Target, a lipocalin-like domain-containing protein from Sphingobacterium (possibly a single domain of it): MKILNLLSRLVLRRKSKSLEAKLIGKWRYVNTLSRVSTDGGEELITHYNNQNKVSIEFVEGNFVLVEDQLTYDSQVFKVEFHHDTLVLSHAQSEETYIRWEE

Starting binder, an 83-residue minibinder: SLFERLAESLRDERAAFAAAGMDLDDVIEQLRESGEPVRKEVELPGGIILTVIAYRDEDGDLWIYIILRDPSKSPAALAAAAQ

Predicted structure:
Amino acid sequence: MKILNLLSRLVLRRKSKSLEAKLIGKWRYVNTLSRVSTDGGEELITHYNNQNKVSIEFVEGNFVLVEDQLTYDSQVFKVEFHHDTLVLSHAQSEETYIRWEE
Amino acid sequence: SLFERLAESLRDERAAFAAAGMDLDDVIEQLRESGEPVRKEVELPGGIILTVIAYRDEDGDLWIYIILRDPSKSPAALAAAAQ
Repeated sequence: MKILNLLSRLVLRRKSKSLEAKLIGKWRYVNTLSRVSTDGGEELITHYNNQNKVSIEFVEGNFVLVEDQLTYDSQVFKVEFHHDTLVLSHAQSEETYIRWEE
Repeated sequence: SLFERLAESLRDERAAFAAAGMDLDDVIEQLRESGEPVRKEVELPGGIILTVIAYRDEDGDLWIYIILRDPSKSPAALAAAAQ
């Protein structure tokens, strides 16, 4: 059982380092998807922004990543990557970003 | 180029919206012409309500909100279905 616990920690650390490396860099906001329950029914809300600018830049020291949980700007997110797309999830919302190319 | 980026971000959605009776290009053009917020709403099969809201914020950035509402998932409707 001690070896299995050690192996699990080593695997989790390696995964976190891989995610950290992918996270570093500049990102542009694309959209937010939210699921909201209202008295008039369940709503799925997507809102888009057409800004052509860097929305977030992750550098060493401005975030904390533990496994797939990111703390940034005093908020906690779940991090997912889909090709060149970054998804940050919080509560019932998902924010989507694409990597900014200079 | 603002409207080009907005159009690109909605490219895959255009055909589905057009089939539903919602012309996203018309919404964007109305916003461009009037400068005022644009709101359009259509009812889809199954009683689903599609609402599109487009506006320009104080910084000049364009926003589009797309809302799909399912009234059959309201607390009242769900309670009735559970009986």

The site centred on the target strand E42–N49, flanked by the T38–G41 loop at one end and N50 and Q51 at the other. The binder's third strand ran antiparallel to it, with backbone hydrogen bonds from binder residues 62, 64, 66, 68 and 70 to target N50, Y48, T46, L44 and E42, respectively. The binder's first helix lay against target Y48.

All structures and effects on binding here are a prediction model's estimates, and none was measured. Each mutant was built on and compared with the best design up to then, called the working design. Mutations always refer to the binder.

## Mutant 1: L24Y

L24, in the binder's second helix, had no steady contact with the target. With tyrosine there, the binder was far more likely to bind, by the model, and this became the working design.

Y24 only grazed target N50. Elsewhere, binder F3 settled against target L44 and binder R69 against target G41, while binder L10 left target Y48. So light a touch hardly explains the gain, and the larger ring may have helped indirectly by adjusting how the binder sat.

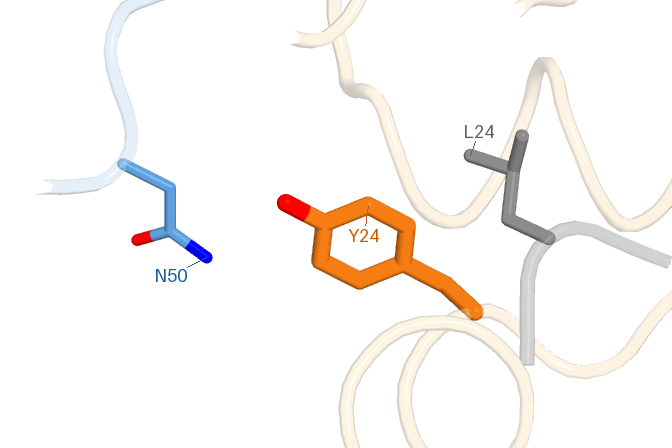
L24Y beside target N50, with the old side chain in gray, the new one in orange and target residues in blue. Each close-up shows one of several predicted models, with close polar atoms joined by dashes; only those that persist from model to model count as bonds in the text.

## Mutant 2: I28H+P75N

Binder I28 brushed target N50, and P75, in the third helix, rested on target D39. The pair underperformed in silico and was dropped.

H28 still brushed N50, but N75 made only faint contact with target T38 and D39. Losing the rigid proline may have loosened this end of the interface, though the histidine could also have contributed.

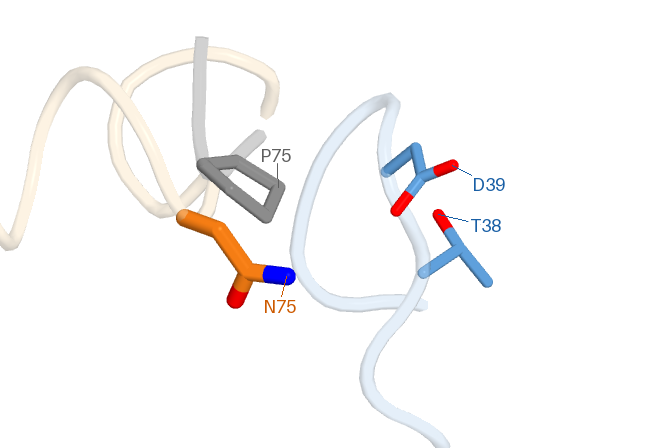
P75N with target T38 and D39.

## Mutant 3: I66L+I67V

In the pairing strand, I66 bonded to the backbone of target T46 and leaned on target Y48, while I67 lay across target E43 and I45. The prediction barely moved, so the working design stayed.

L66 and V67 kept those contacts. Binder Y24 gained a hydrogen bond to target N50, and binder R69 lost touch with target G41. Similar aliphatic side chains apparently served about equally well.

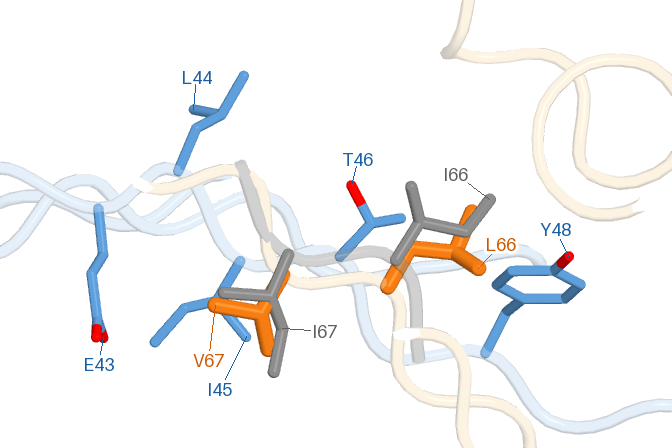
I66L+I67V with target E43, L44, I45, T46 and Y48.

## Mutant 4: E4K+K73L

Binder E4 formed a salt bridge with target R35, and the loop residue K73 lay against target E42. By the model, this mutant was less likely to bind, and it was set aside.

K4 found no steady partner, L73 still met E42, and binder R69 again left target G41. Both changes plausibly worsened the electrostatics, putting a positive charge near an arginine and removing one beside a glutamate, but their effects could not be separated.

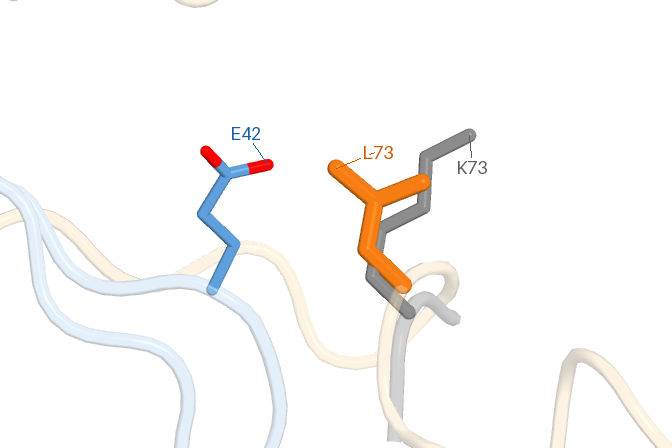
K73L beside target E42.

## Mutant 5: E13Q+K73Q

E13, in the first helix, sat against target Y48, and K73 against target E42. The mutant performed about the same in silico and was not kept.

Both glutamines preserved the contacts. Unless opposing effects cancelled, neither charge was essential, and a long polar side chain was enough.

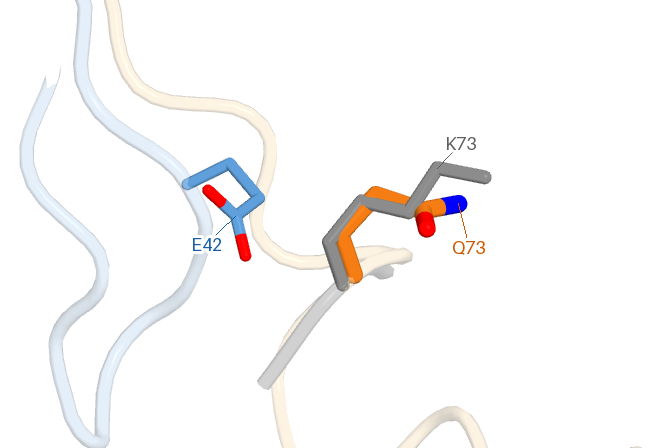
K73Q beside target E42.

## Mutant 6: L62A+I67F

L62 paired with the backbone of target N50, and I67 covered target E43 and I45. This combination underperformed badly in silico and was discarded.

The model could no longer place the binder with confidence, leaving no new contacts to interpret. Phenylalanine may have been too bulky for a spot that accepted isoleucine and valine, or alanine, a poor strand former, may have weakened the end of the pairing.

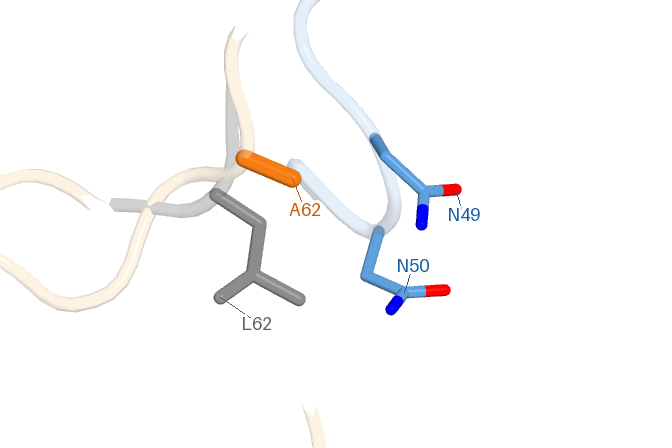
L62A with target N49 and N50.

## Mutant 7: R11K+E13R

Binder R11 made a hydrogen bond involving backbone with target Y48, and E13 lay against the same tyrosine. The mutant outperformed the working design in silico and replaced it.

K11 retained the bond. R13 stayed against Y48 and also hydrogen-bonded to target N50. Arginine's long reach and flat guanidinium group suit a site with a ring and an amide, which suggests a reason for the gain, though R13 was not tested without K11.

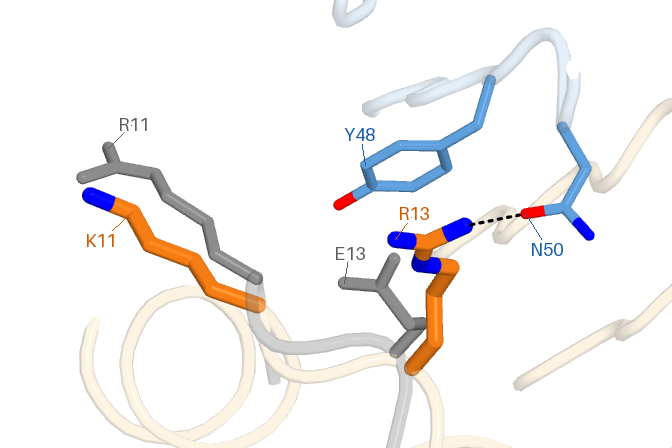
R11K+E13R with target Y48 and N50.

## Mutant 8: F3V+R69Q

Binder F3 rested on target L44. R69 hydrogen-bonded to the backbone of target G40, lay along G40, G41 and E43, and formed a salt bridge with E43. The model judged the mutant far less likely to bind, and it went no further.

No reliable binding arrangement emerged. Glutamine is shorter than arginine and cannot form the salt bridge, a plausible cause, but valine also took hydrophobic surface away from target L44.

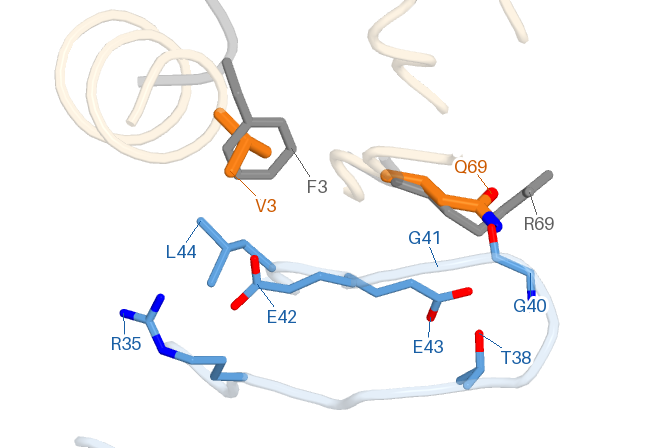
F3V+R69Q with target R35, T38, G40–E43 and L44.

## Mutant 9: R69W

This time R69, with its G40 hydrogen bond and E43 salt bridge to the target, was changed alone. Tryptophan underperformed by a wide margin in silico, so arginine stayed.

W69 kept the hydrogen bond and still covered target G40, G41 and E43. The salt bridge was gone, however, and binder I67 lost contact with E43. Filling the space was evidently insufficient. Together with R69Q, this pointed to a need for positive charge beside this acidic stretch.

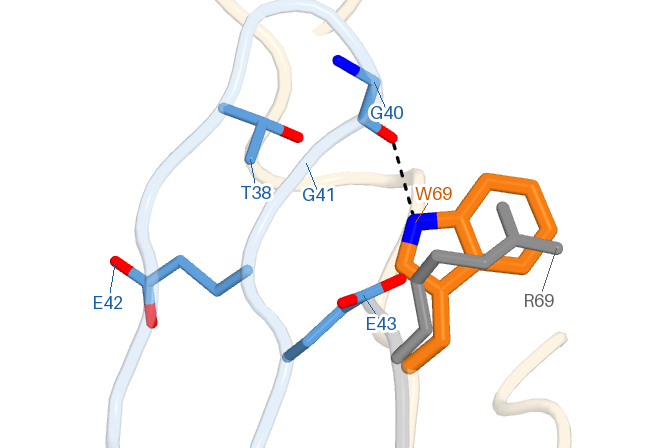
R69W with target T38 and G40–E43.

## Mutant 10: A7L+R32F

A7, in the first helix, just reached target L44, and R32, in the second, just reached target N50. The mutant came out less likely to bind, by the model, and was rejected.

L7 nestled against target L33 and L44, while F32 had no steady contact. Binder F3 gained target E42 and E43, but binder W63 lost target Y48 and binder R69 lost G41. The added bulk may have nudged the strand out of its preferred seat, or R32 may have been missed.

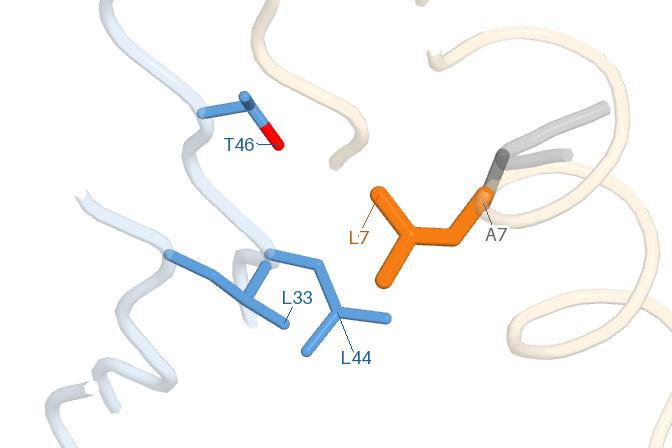
A7L with target L33, L44 and T46.

## Mutant 11: F3P+W63E

Binder F3 lay on target L44, and W63 spread over target H47, Y48 and N49. Replacing both aromatics made the binder more likely to bind, by the model, and both mutations were carried forward.

P3 only skimmed L44, E63 hydrogen-bonded to H47, and binder L62 closed onto target N50. A directed polar bond may suit the histidine and asparagine surface better than a large ring does. Proline also fits well in a helix's first turn, so either mutation could have helped.

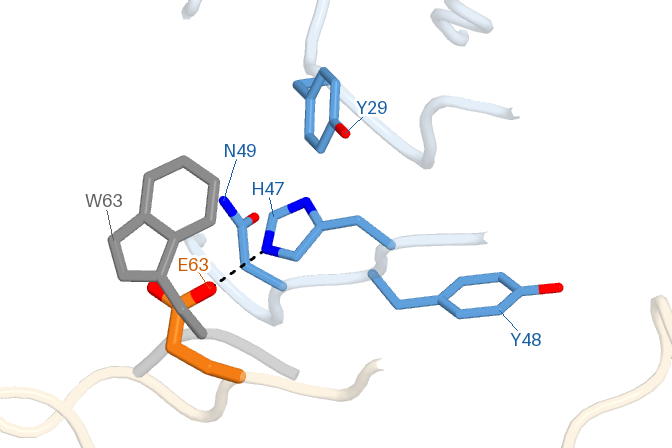
W63E with target Y29, H47, Y48 and N49.

## Mutant 12: P3L+S74N

P3 made slight contact with target L44, and the loop residue S74 sat against target G40. In silico, the mutant underperformed severely, and it was abandoned.

L3 pressed against target E42 and L44, while N74 only brushed target T38, D39 and G41. Binder P75 gained target T38, but binder K73 lost E42 and binder L62 lost N50. Asparagine may have been too large for the close approach to G40, although the leucine could share the blame.

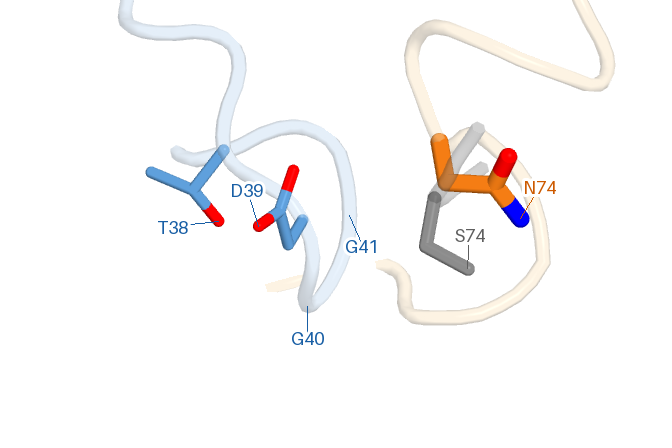
S74N with the target's T38–G41 loop.

## Mutant 13: K11F+D70R

K11 had its hydrogen bond to target Y48, and D70 paired with the backbone of target E42. Predicted binding was essentially unchanged, and the working design stood.

F11 made no steady contact, while R70 kept the pairing, which needs no particular side chain. The binder shifted, with its S72 bonding to the backbone of target D39 and G40 as its R69 let go of G40 and its E4 lost target R35. These gains and losses may have balanced out.

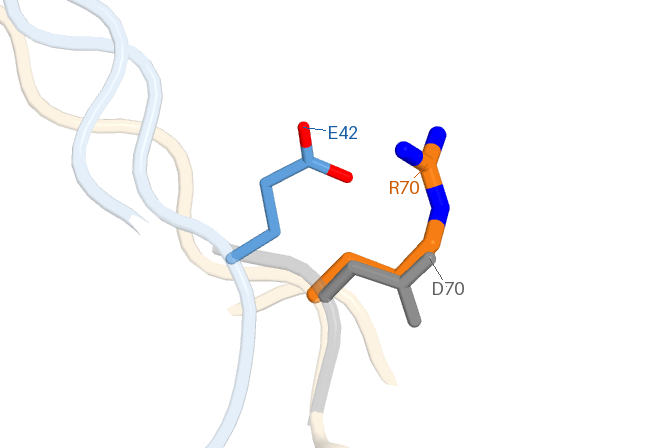
D70R beside target E42.

## Mutant 14: D70H+K73H

Both residues met target E42, D70 by backbone pairing and K73 by lying against it. The double histidine mutant underperformed in silico and was not adopted.

H70 kept the pairing, but H73 lost steady contact, and binder S74 and P75 came away from target G40 and D39. Binder E63 gained a hydrogen bond to target N49. The loosened segment after the strand was the likeliest cause, whichever histidine was responsible.

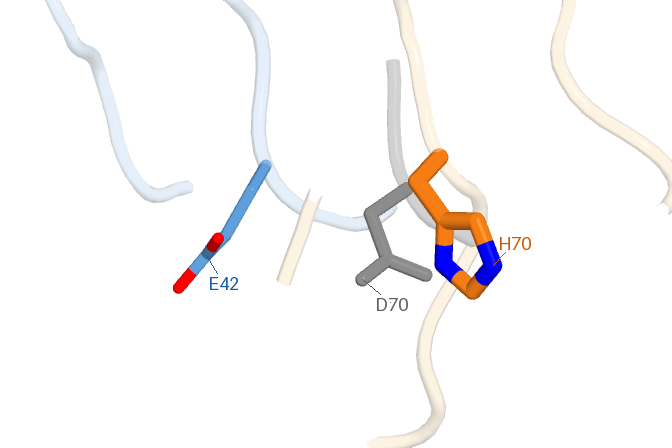
D70H beside target E42.

## Mutant 15: R13S+L68Y

R13 lay against target Y48, and L68 paired with the backbone of target L44. By the model, the mutant was about as likely to bind as the working design, which was retained.

S13 lost steady contact, while Y68 kept the pairing. Binder K73 gained a salt bridge with target E42, but binder E4, K11 and L62 lost their respective bridge to target R35, bond to Y48 and side-chain contact with N50. Arginine at 13 thus seemed dispensable, at least alongside Y68.

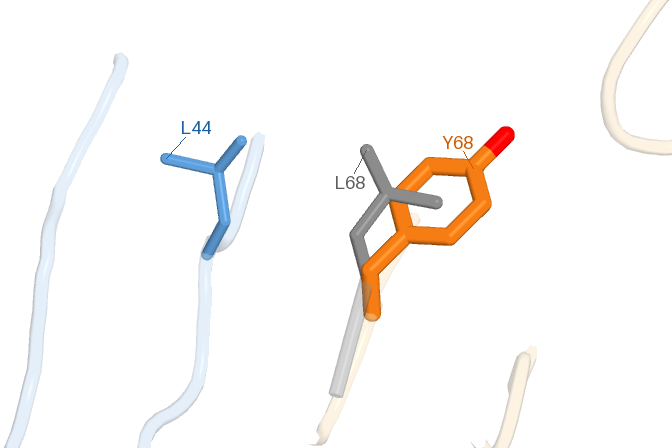
L68Y beside target L44.

## Mutant 16: D12M+L62H

D12, in the first helix, had no steady target contact, while L62 paired with and leaned on target N50. This mutant outperformed the working design in silico and took its place.

M12 lightly touched target Y48, and H62 preserved both interactions with N50. Binder L2 and L6 now met target I98, while binder E4 lost target R35 and K11 lost its bond to Y48. The first helix may have profited from trading polar links for a hydrophobic patch, but neither mutation could be credited alone.

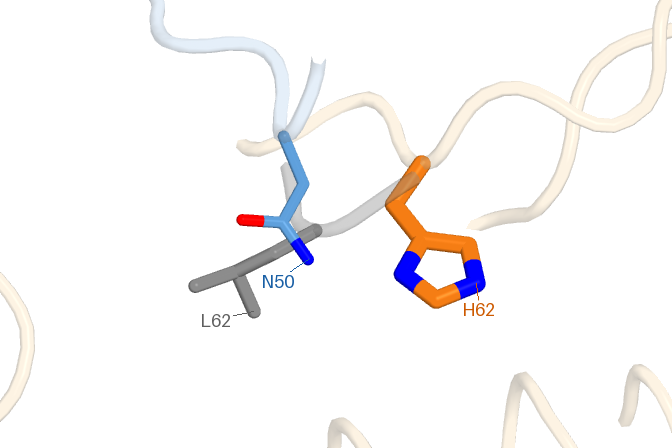
L62H beside target N50.

## Mutant 17: I28V

Binder I28 was in marginal contact with target N50. Shortening it made no appreciable difference in silico, and isoleucine was kept.

V28 had no steady contact with the target, suggesting that the original touch contributed little.

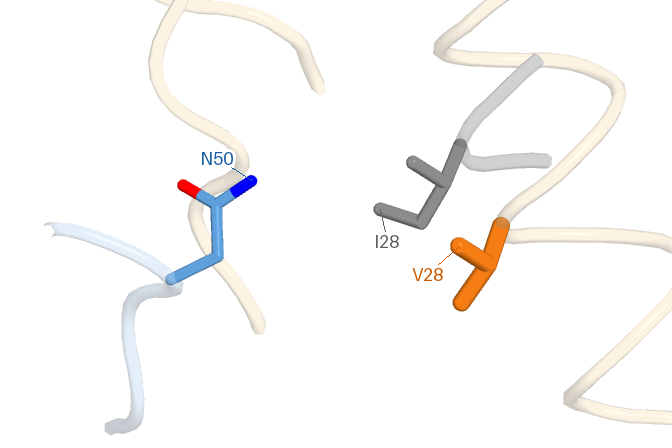
I28V near target N50.

## Mutant 18: R13D

Binder R13 still rested against target Y48. Aspartate left the binder less likely to bind, by the model, so R13 remained.

D13 both touched Y48 and hydrogen-bonded to it, but binder L2 lost target I98. A short, charged side chain with poor helix propensity may have pulled the first helix out of position. Serine's earlier tolerance argued against the loss of arginine being the whole explanation.

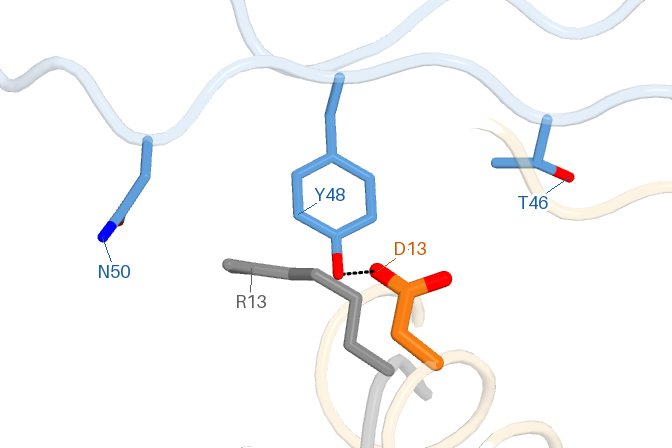
R13D with target T46, Y48 and N50.

## The resulting design

The best design overall was mutant 16, carrying F3P+R11K+D12M+E13R+L24Y+L62H+W63E: SLPERLAESLKMRRAAFAAAGMDYDDVIEQLRESGEPVRKEVELPGGIILTVIAYRDEDGDHEIYIILRDPSKSPAALAAAAQ

By the model, it was far more likely to bind than the starting binder, and its interface was predicted with confidence. Its first helix also reached target D84 and T85 through R5, and target R28 through L6.

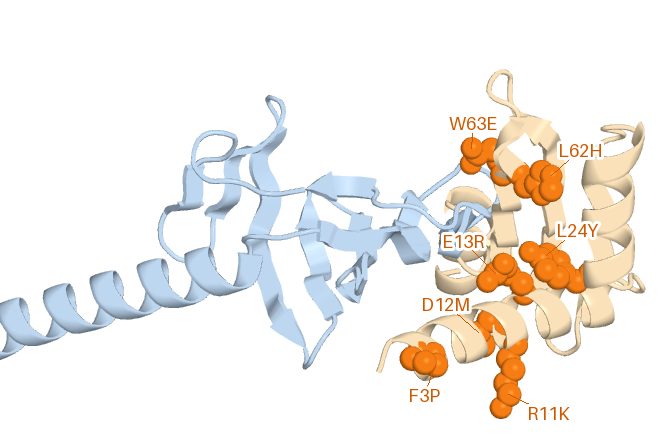
The final complex, with the target in pale blue, the binder in pale orange and side chains that differ from the start as orange spheres.

## What the target wanted

The predictions favored a binder strand paired along target E42–N50 through binder positions 62, 64, 66, 68 and 70. Several of these accepted other side chains while keeping their backbone bonds. The clearest side-chain preference was arginine at binder 69, beside target E43 and the G40 loop. Aliphatic residues at binder 66 and 67 suited target Y48 and I45, and binder S74 and P75 were best left against the target loop.

Near target H47–N50, the favored designs had polar E63 and H62, with R13 against target Y48 and, for less obvious reasons, Y24. Binder L2 and L6 supplied hydrophobic contact with target I98.

The clearest things to avoid were tryptophan at binder 69 and aspartate at 13, each tested alone. R69Q, I67F, L62A and changes at binder 74 or 75 were suspect, but appeared only in pairs. Extra hydrophobic contact around target L44 did not by itself bring better predicted binding.